# Designing a nanobody against an EthD domain-containing protein

A lysine on one of the target's helices is the most distinctive residue of this site. It offers a binder a positive charge, a long hydrocarbon stem and an accessible backbone. The target is an EthD domain-containing protein from Eurotiomycetes, and the binder is a nanobody of 122 residues.

Target sequence: MAITVTVLYANVLDGRVDVQKYLTGHAPKVIKEMGPFGLRGVRAVQLHGSPIKPGADKQYLLQVALDWDSLEAFNVAFKATSEKLMADIDSFSNLSPLIMYGEIILEEKFQFM

Starting nanobody: QVQLQESGGGLVQPGGSLRLSCSASGSSLSILIMGWYRQALGKQRELVANIDIDGDTQYIDSVKGRFTISRDNAKNMVYLQMNSLKPEDTAVYFCNALVLFNGRKTILRIYWGQGTQVTVSS

Modelled complex:
């Protein structure tokens, strides 16, 4: 069952995420280290808060989705790489991210041209 | 725009060797990772090896000790030396590159070559 592992960096007091360092340092390391274990896709989104409730508190700063063929594939990859990759988070953030997973139950791209 | 071109595929007997090459062309390239993937008939594309800008490599277990990835950063080239080839290595081999673009926004993009066929048969 194809899954996405979702990683969230919360907007807490004194929390920081350096998106430039994430893109130039951490993201390439994740792609390189997890590739041998079947990482299928990565999407990172810099979050800016609610588009429909201006002024509402921004809950998160960065969202990363890692796509895998199964939870088992991710677990193998994580066990092999987590010490290095989790330690590398300090290079761009002072946060401990929230990590969760879910099954991909709908995925469609609409193309107009 | 980045273009990747593979070469060096072919037909070889078991136990033989091949050397794949891939060139990346484009202006002002900052290539963080180059890699080789392969896709056998009826199977999903899988990583074979990757190499970062510092020369650090990763391999899948089935090719360790037989395949060697290397890169020439000045020429934007990546190579795959394949020794002790087995029928199970038969596949289309694709190179890819993770490219960093620094402009108004920083963007990472992956580019793929069109692939080169490697066939190992007796």
């Amino acid at each position: 069952m194809a899954i996405t592992v979702t990683v969230l960096y919360a907007n807490v007091l004194d929390g920081r995420v350096d998106v430039q360092k994430y893109l130039t340092g951490h993201a390439p390391k994740v792609i390189k280290e997890m590739g041998p274990f079947g990482l299928r896709g990565v999407r990172a989104v810099q979050l800016h808060g609610s588009p429909i409730k201006p002024g509402a508190d921004k809950q998160y700063l960065l969202q990363v989705a890692l796509d895998w063929d199964s939870l088992e594939a991710f677990n193998v990859a994580f066990k092999a790489t987590s010490e290095k990759l989790m330690a590398d988070i300090d290079s761009f953030s002072n946060l401990s991210p929230l990590i969760m997973y879910g099954e991909i139950i709908l995925e469609e791209k609409f193309q107009f041209m | 725009q980045v273009q990747l071109q593979e070469s060096g595929g072919g037909l070889v007997q078991p136990g033989g060797s091949l050397r794949l090459s891939c060139s990346a062309s484009g202006s002002s390239l900052s290539i963080l990772i180059m890699g080789w993937y392969r896709q056998a008939l009826g199977k999903q594309r899988e990583l074979v090896a990757n190499i970062d800008i510092d020369g650090d490599t990763q391999y899948i277990d089935s090719v360790k000790g037989r395949f060697t990835i290397s890169r020439d950063n000045a020429k934007n080239m990546v190579y795959l030396q394949m020794n002790s080839l087995k029928p199970e290595d038969t596949a289309v081999y694709f190179c890819n590159a993770l490219v960093l673009f620094n402009g108004r926004k920083t963007i990472l993009r992956i580019y793929w070559g069109q692939g080169t066929q490697v066939t190992v048969s007796s």

Numbering runs sequentially along each chain and follows no antibody scheme. The lysine is target Lys32. In the starting design, the binder's CDR2 loop surrounds it: Asp52 forms a salt bridge, Asn50 hydrogen-bonds to its backbone, and Gln58 lies against it. Binder Leu32 and Ile33 in CDR1 cover target Pro28, CDR3 reaches target Gln20, Leu23 and Thr24, and the framework meets target Gly35, Pro36 and Arg40.

Each trial mutates the parent sequence, meaning the best design so far, and is compared with it. All structures and outcomes here are computed predictions, and none comes from an assay.

## Trial 1: I33Q, D52N and L100M

Predicted binding by the I33Q, D52N, L100M variant trails that of the parent sequence by a wide margin. In the parent, binder Ile33 rests against target Pro28 and Lys32, binder Asp52 pairs with the lysine's charge, and binder Leu100 contacts target Thr24.

The variant cannot be placed reliably on the target, so its contacts are unknown. Neutralizing a salt bridge partner and making a hydrophobic contact polar are both plausible costs, but the effects cannot be separated.

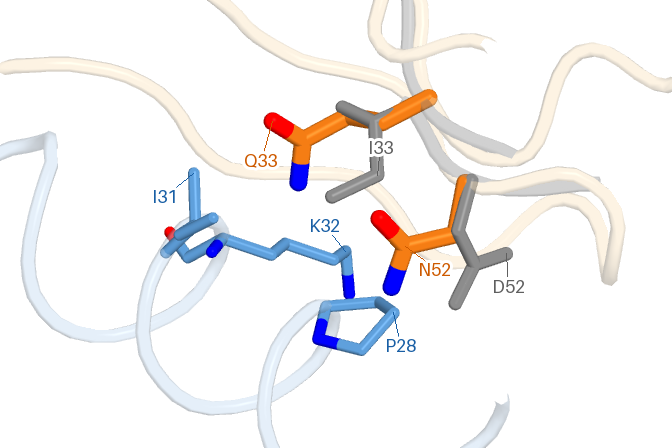
I33Q and D52N are laid onto the parent's pose, with old side chains in gray, new ones in orange, and target Pro28, Ile31 and Lys32 in blue. These views use one predicted model apiece and draw its polar contacts as dashes; only those that persist from model to model count as bonds in the text.

## Trial 2: L108A

Introduce L108A and what you get is an improvement in predicted binding. Binder Leu108, in CDR3, lies against target Leu23 and Pro28, whereas alanine only grazes Leu23.

Less contact at one position can therefore accompany a better design. Perhaps the leucine crowds the helix and a methyl group lets the loop settle more comfortably, though the contacts do not establish this. L108A joins the parent sequence.

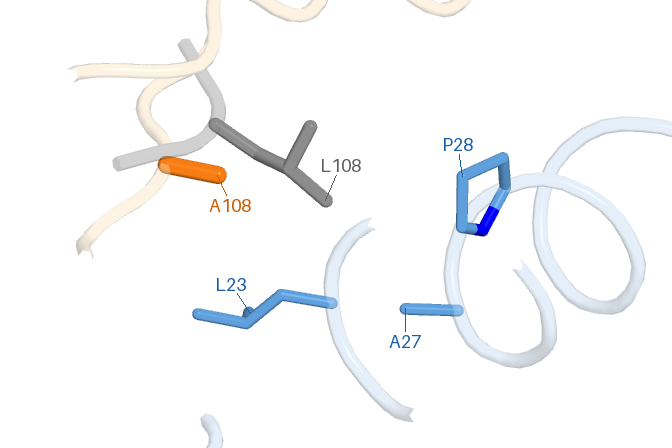
L108A is shown beside target Leu23, Ala27 and Pro28.

## Trial 3: L32R

After L32R, the binder is predicted to hold the target more loosely than the parent sequence does. Binder Leu32, in CDR1, leans on target Pro28. Arginine keeps that contact and adds a hydrogen bond to the backbone of target Thr24.

A new hydrogen bond need not be a net gain. Drawing a charged group out of water and restraining a flexible side chain may cost more than the bond returns. The leucine stays.

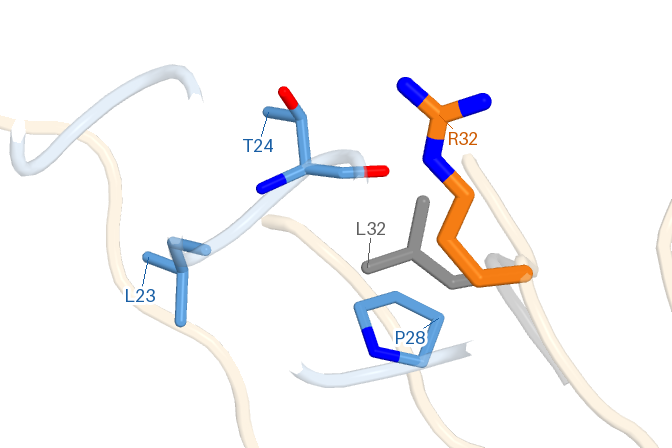
L32R is shown with target Leu23, Thr24 and Pro28.

## Trial 4: I33T, D56L and N102R

What the I33T, D56L, N102R variant does to predicted binding, relative to the parent sequence, is reduce it sharply. Where binder Ile33 fits against target Pro28 and Lys32, threonine only brushes them. Binder position 56 has marginal contact with that lysine as either aspartate or leucine. In CDR3, Asn102 skims target Gln20, and arginine skims both Gln20 and Thr24.

The looser fit at binder position 33 is the clearest change, but removing a negative charge near the lysine could matter too. None of these mutations is kept.

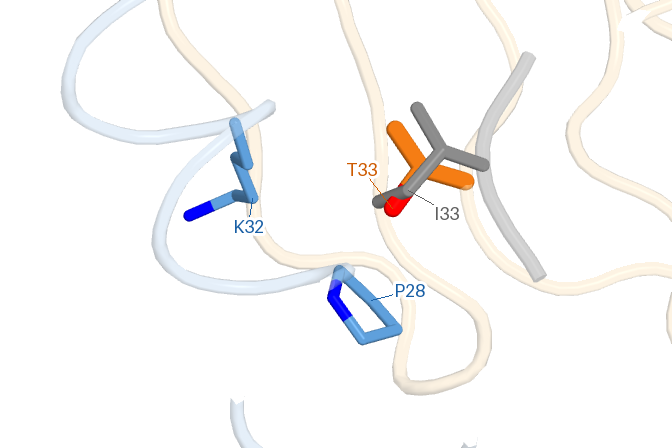
I33T is shown next to target Pro28 and Lys32.

## Trial 5: N102F

For the binder carrying N102F, the modelled association with the target is strongly disfavored relative to the parent sequence. Binder Asn102 makes only glancing contact with target Gln20, yet the phenylalanine variant has no dependable placement.

So faint a contact does not explain so large a loss. An aromatic ring might alter the shape of CDR3. The parent keeps its asparagine.

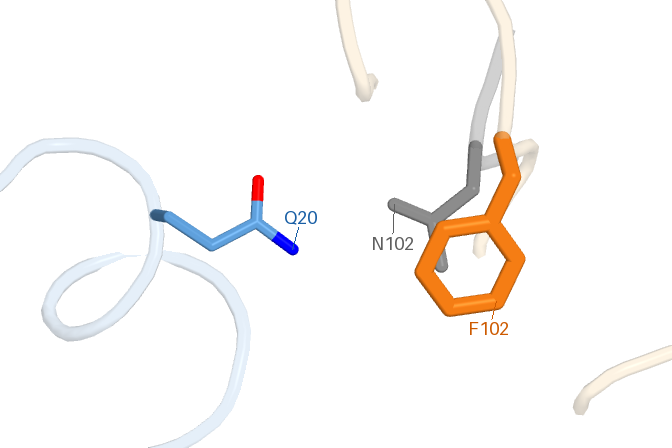
N102F is shown near target Gln20.

## Trial 6: I33V, N50W and D56K

Computed binding by the I33V, N50W, D56K variant falls far behind that of the parent sequence. All three original residues border target Lys32: binder Ile33 sits against it and Pro28, binder Asn50 bonds to its backbone, and binder Asp56 lies at its fringe.

No trustworthy pose emerges for the variant. Valine shortens a hydrophobic side chain, tryptophan replaces a compact amide with a large ring, and lysine brings like charges together. Any of these could contribute, and the parent is unchanged.

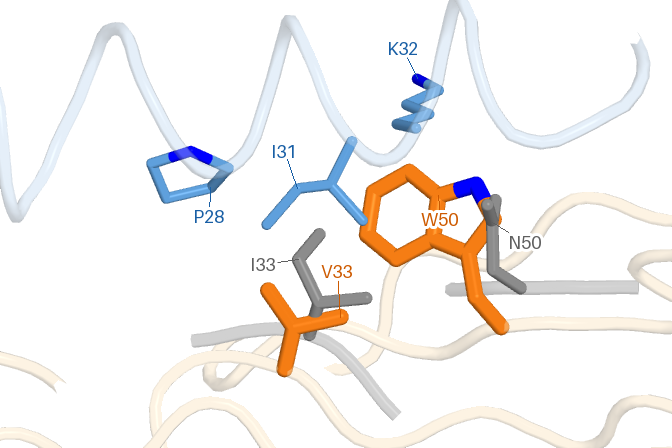
N50W and I33V are shown with target Pro28, Ile31 and Lys32.

## Trial 7: N50G, L98I and K105H

Introduce N50G, L98I and K105H, and the result is a steep decline in predicted binding. In the parent, binder Asn50 holds the backbone of target Lys32. In CDR3, Leu98 contacts target Pro28, and Lys105 just reaches target Gln46 and His48.

The variant's position on the target is uncertain. Glycine has no side chain to make the asparagine's hydrogen bond, which is one likely cost, but the CDR3 mutations may share the blame. All three are dropped.

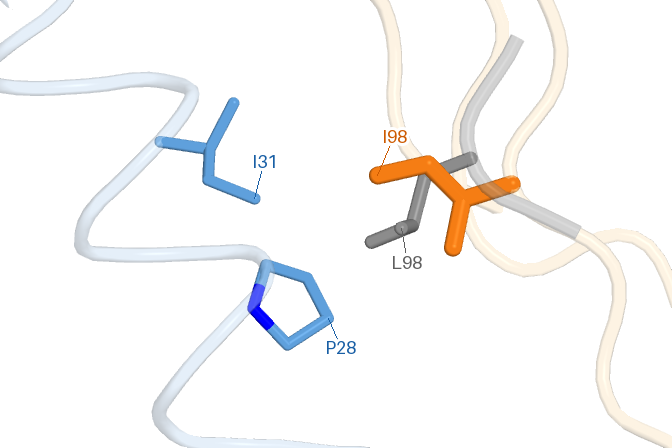
L98I is shown beside target Pro28 and Ile31.

## Trial 8: N50D, Y59M and L100Q

After N50D, Y59M and L100Q, the binder is expected to grip the target much more loosely than the parent sequence does. Besides Asn50, this trial replaces binder Tyr59, which brushes target Pro36, and binder Leu100, which rests on target Leu23 and Thr24.

With no reliable structure for the variant, we can reason only from chemistry. Charged aspartate resembles asparagine in shape but cannot donate a side-chain hydrogen bond, and glutamine puts a polar group at a largely nonpolar contact. The parent stands.

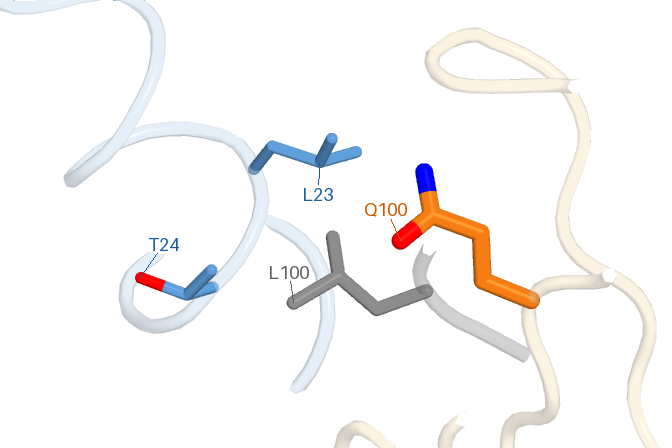
L100Q is shown with target Leu23 and Thr24.

## Trial 9: N102R

What N102R does to predicted binding, relative to the parent sequence, is essentially nothing. Light contact between binder Asn102 and target Gln20 gives way to light contact between the arginine and target Thr24. The mutation is not carried forward.

This result suggests that the loss in trial 4 comes mainly from I33T, D56L or both. It also shows that binder position 102 can accept a long side chain.

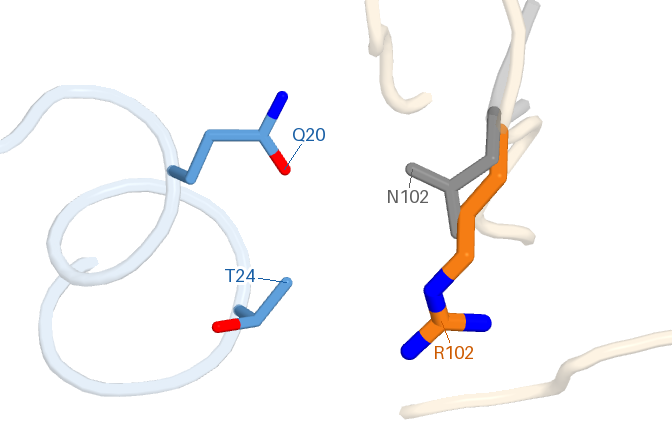
N102R is shown near target Gln20 and Thr24.

## Trial 10: N102Y

For the binder carrying N102Y, predicted association is heavily disfavored relative to the parent sequence. Tyrosine, like binder Asn102 before it, only skims target Gln20, so the contacts offer no explanation.

Compare the substitutions at this position: both aromatic residues fare badly, while arginine is tolerated. A rigid ring may be harder for the loop to accommodate than a flexible polar chain. Asparagine remains.

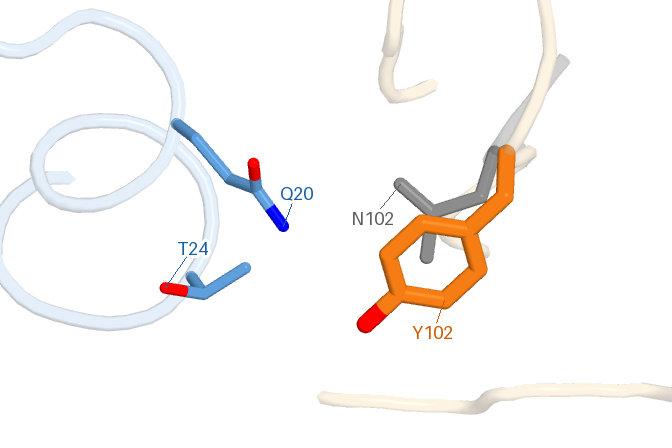
N102Y is shown near target Gln20 and Thr24.

## Trial 11: I53T, D56E and I110G

Predicted binding by the I53T, D56E, I110G variant surpasses that of the parent sequence. Binder positions 53 in CDR2 and 110 in CDR3 have no consistent target contact before or after. Binder Glu56, like the aspartate, only grazes target Lys32, and binder Leu98 loses its contact with target Pro28.

These contacts do not account for the gain. Glutamate gives the negative charge more reach, and replacing the isoleucines might change how the loops sit, but no single mutation can be credited. All three enter the parent sequence.

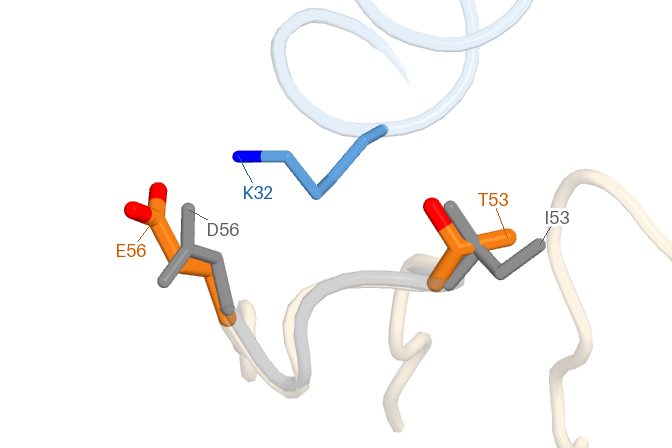
D56E and I53T are shown with target Lys32.

## Trial 12: L32S, T57A and L100I

Introduce L32S, T57A and L100I, and you get an improvement in computed binding. Binder Leu32 sits against target Pro28, which serine only brushes. Binder Leu100 rests on target Thr24, whereas isoleucine lightly meets Leu23 and Thr24. Binder position 57, in CDR2, makes no lasting contact in either form.

As with L108A, lighter contact along this stretch of helix accompanies a better prediction, possibly because the rest of the interface can seat itself better. The three mutations are carried forward together, their separate effects unknown.

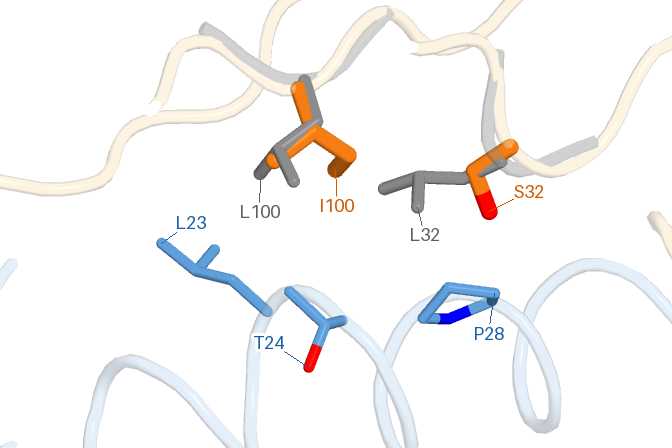
L32S and L100I are shown beside target Leu23, Thr24 and Pro28.

## Trial 13: I33P

After I33P, the binder is predicted to hold on far more loosely than the parent sequence does. In this parent, binder Ile33 nestles among target Pro28, Ile31 and Lys32. The proline variant finds no convincing position on the target.

Proline removes the branched side chain that fits this hydrophobic patch. It also restricts the backbone and lacks an amide hydrogen, so distortion of CDR1 may add to the loss. Isoleucine is retained.

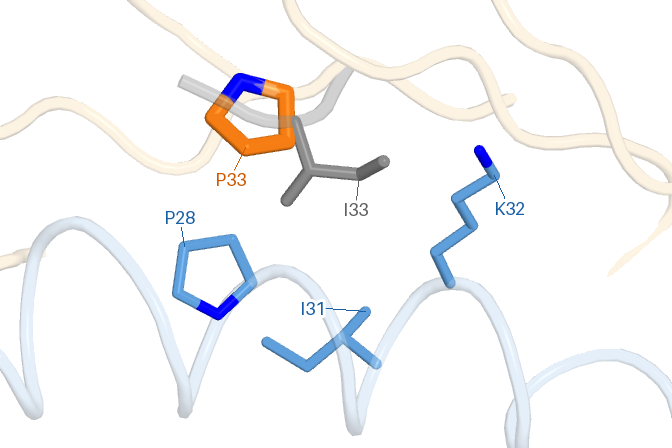
I33P is shown with target Pro28, Ile31 and Lys32.

## Trial 14: E56D, I100L and G110S

What the E56D, I100L, G110S variant does to modelled binding is reduce it greatly relative to the parent sequence. In the current parent, binder Glu56 forms a salt bridge with target Lys32. Aspartate keeps the bridge but lies close to target Glu33, another negative charge. Binder Leu100 regains firmer contact with target Thr24, while binder position 110 still has no stable contact. Elsewhere, binder Ile33 loses touch with target Ile31.

Charge repulsion and a poorer fit on the hydrophobic patch are reasonable explanations, although no mutation is isolated here. The parent is kept.

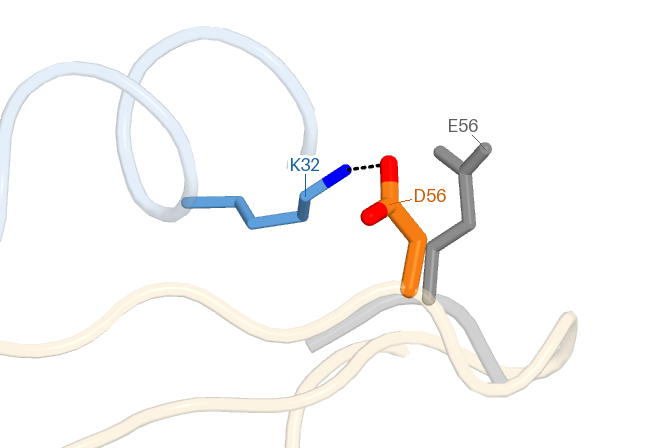
E56D is shown next to target Lys32.

## Trial 15: N50W

For the binder carrying N50W, the computed association is much less favorable than for the parent sequence. Tryptophan lies against target Ile31 and Lys32 but lacks the hydrogen bond that binder Asn50 makes to the lysine's backbone. Binder Ile33 also loses its contact with target Ile31, as does binder Gln58 with target Pro36.

This mutation from trial 6 is thus damaging alone, at least in this parent. The ring appears to make its own contacts at its neighbors' expense, and it is not adopted.

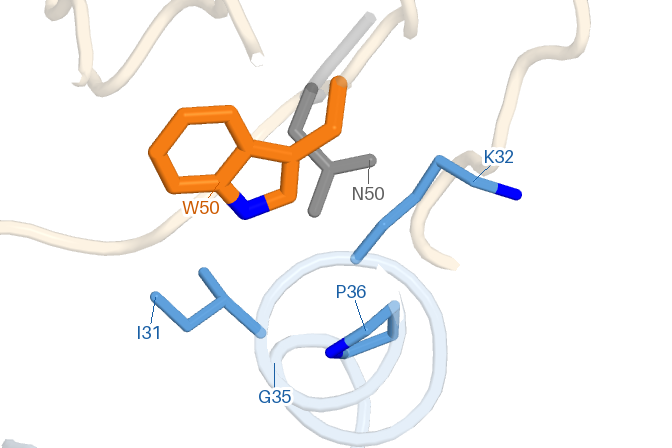
N50W is shown among target Ile31, Lys32, Gly35 and Pro36.

## Trial 16: S32R, I100S and I107F

Predicted binding by the S32R, I100S, I107F variant lags far behind that of the parent sequence. Where binder Ser32 brushes target Pro28, arginine presses on Thr24 and Pro28. Serine gives up binder Ile100's light contacts with target Leu23 and Thr24, and binder position 107 in CDR3 grazes Leu23 before and after. The binder shifts as a whole, and its Thr106 loses contact with target Gln20 and Leu23.

The arginine is a suspect, given trial 3, but either CDR3 mutation could also drive the shift. None is kept.

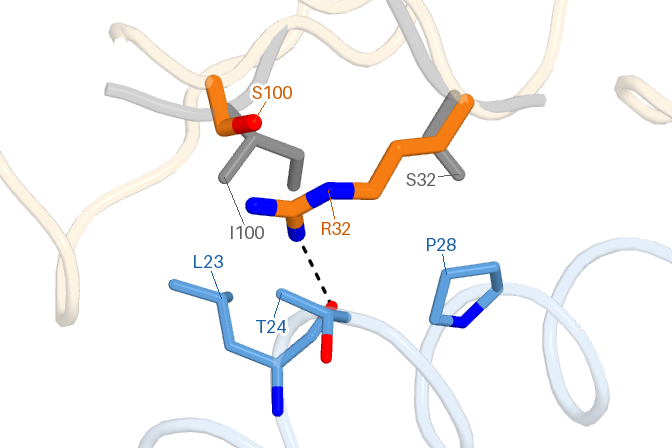
S32R and I100S are shown with target Leu23, Thr24 and Pro28.

## The final design

The best design is the one from trial 12, and it is predicted to bind far better than the start. It carries L32S, I53T, D56E, T57A, L100I, L108A and I110G.

Final nanobody: QVQLQESGGGLVQPGGSLRLSCSASGSSLSISIMGWYRQALGKQRELVANIDTDGEAQYIDSVKGRFTISRDNAKNMVYLQMNSLKPEDTAVYFCNALVIFNGRKTIARGYWGQGTQVTVSS

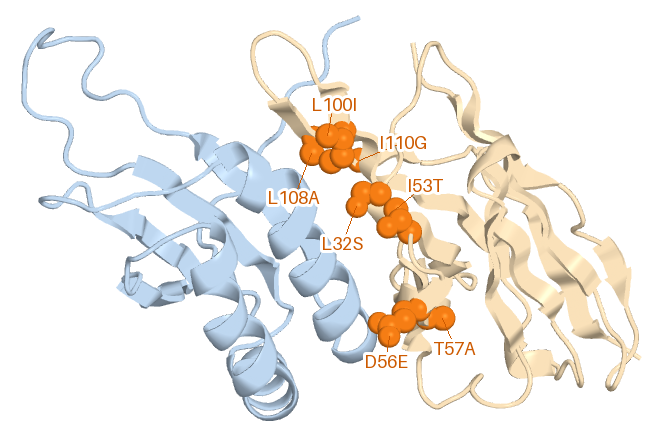
The whole final complex shows the target in pale blue and the binder in pale orange, with side chains that differ from the start as orange spheres.

## What this target wants from a binder

The predictions favor a binder organized around target Lys32. Acidic side chains at binder positions 52 and 56, here aspartate and glutamate, pair with its charge. A compact amide, binder Asn50, bonds to its backbone, and the branched, hydrophobic binder Ile33 fits the patch the lysine forms with target Pro28 and Ile31. Binder Gln58 lies along target Lys32 and Pro36 and hydrogen-bonds to Glu33.

Further contacts flank this core in the model. Framework Leu47 covers target Gly35 and Pro36, while framework Gln44 and the backbone of Arg45 meet target Arg40. In CDR3, Lys105 bonds to target Gln46, and Thr106 rests on target Gln20 and Leu23.

Along target Leu23, Thr24 and Pro28, the predictions favor a light touch: alanine at binder position 108 and, on evidence from combined mutations only, serine at 32 and isoleucine at 100. They disfavor arginine at binder position 32, proline at 33, tryptophan at 50, and phenylalanine or tyrosine at 102. Every variant that replaces binder Ile33, Asn50 or Asp52 is predicted to bind much worse, though most carry other mutations too, so these residues are best preserved while the surrounding positions are adjusted.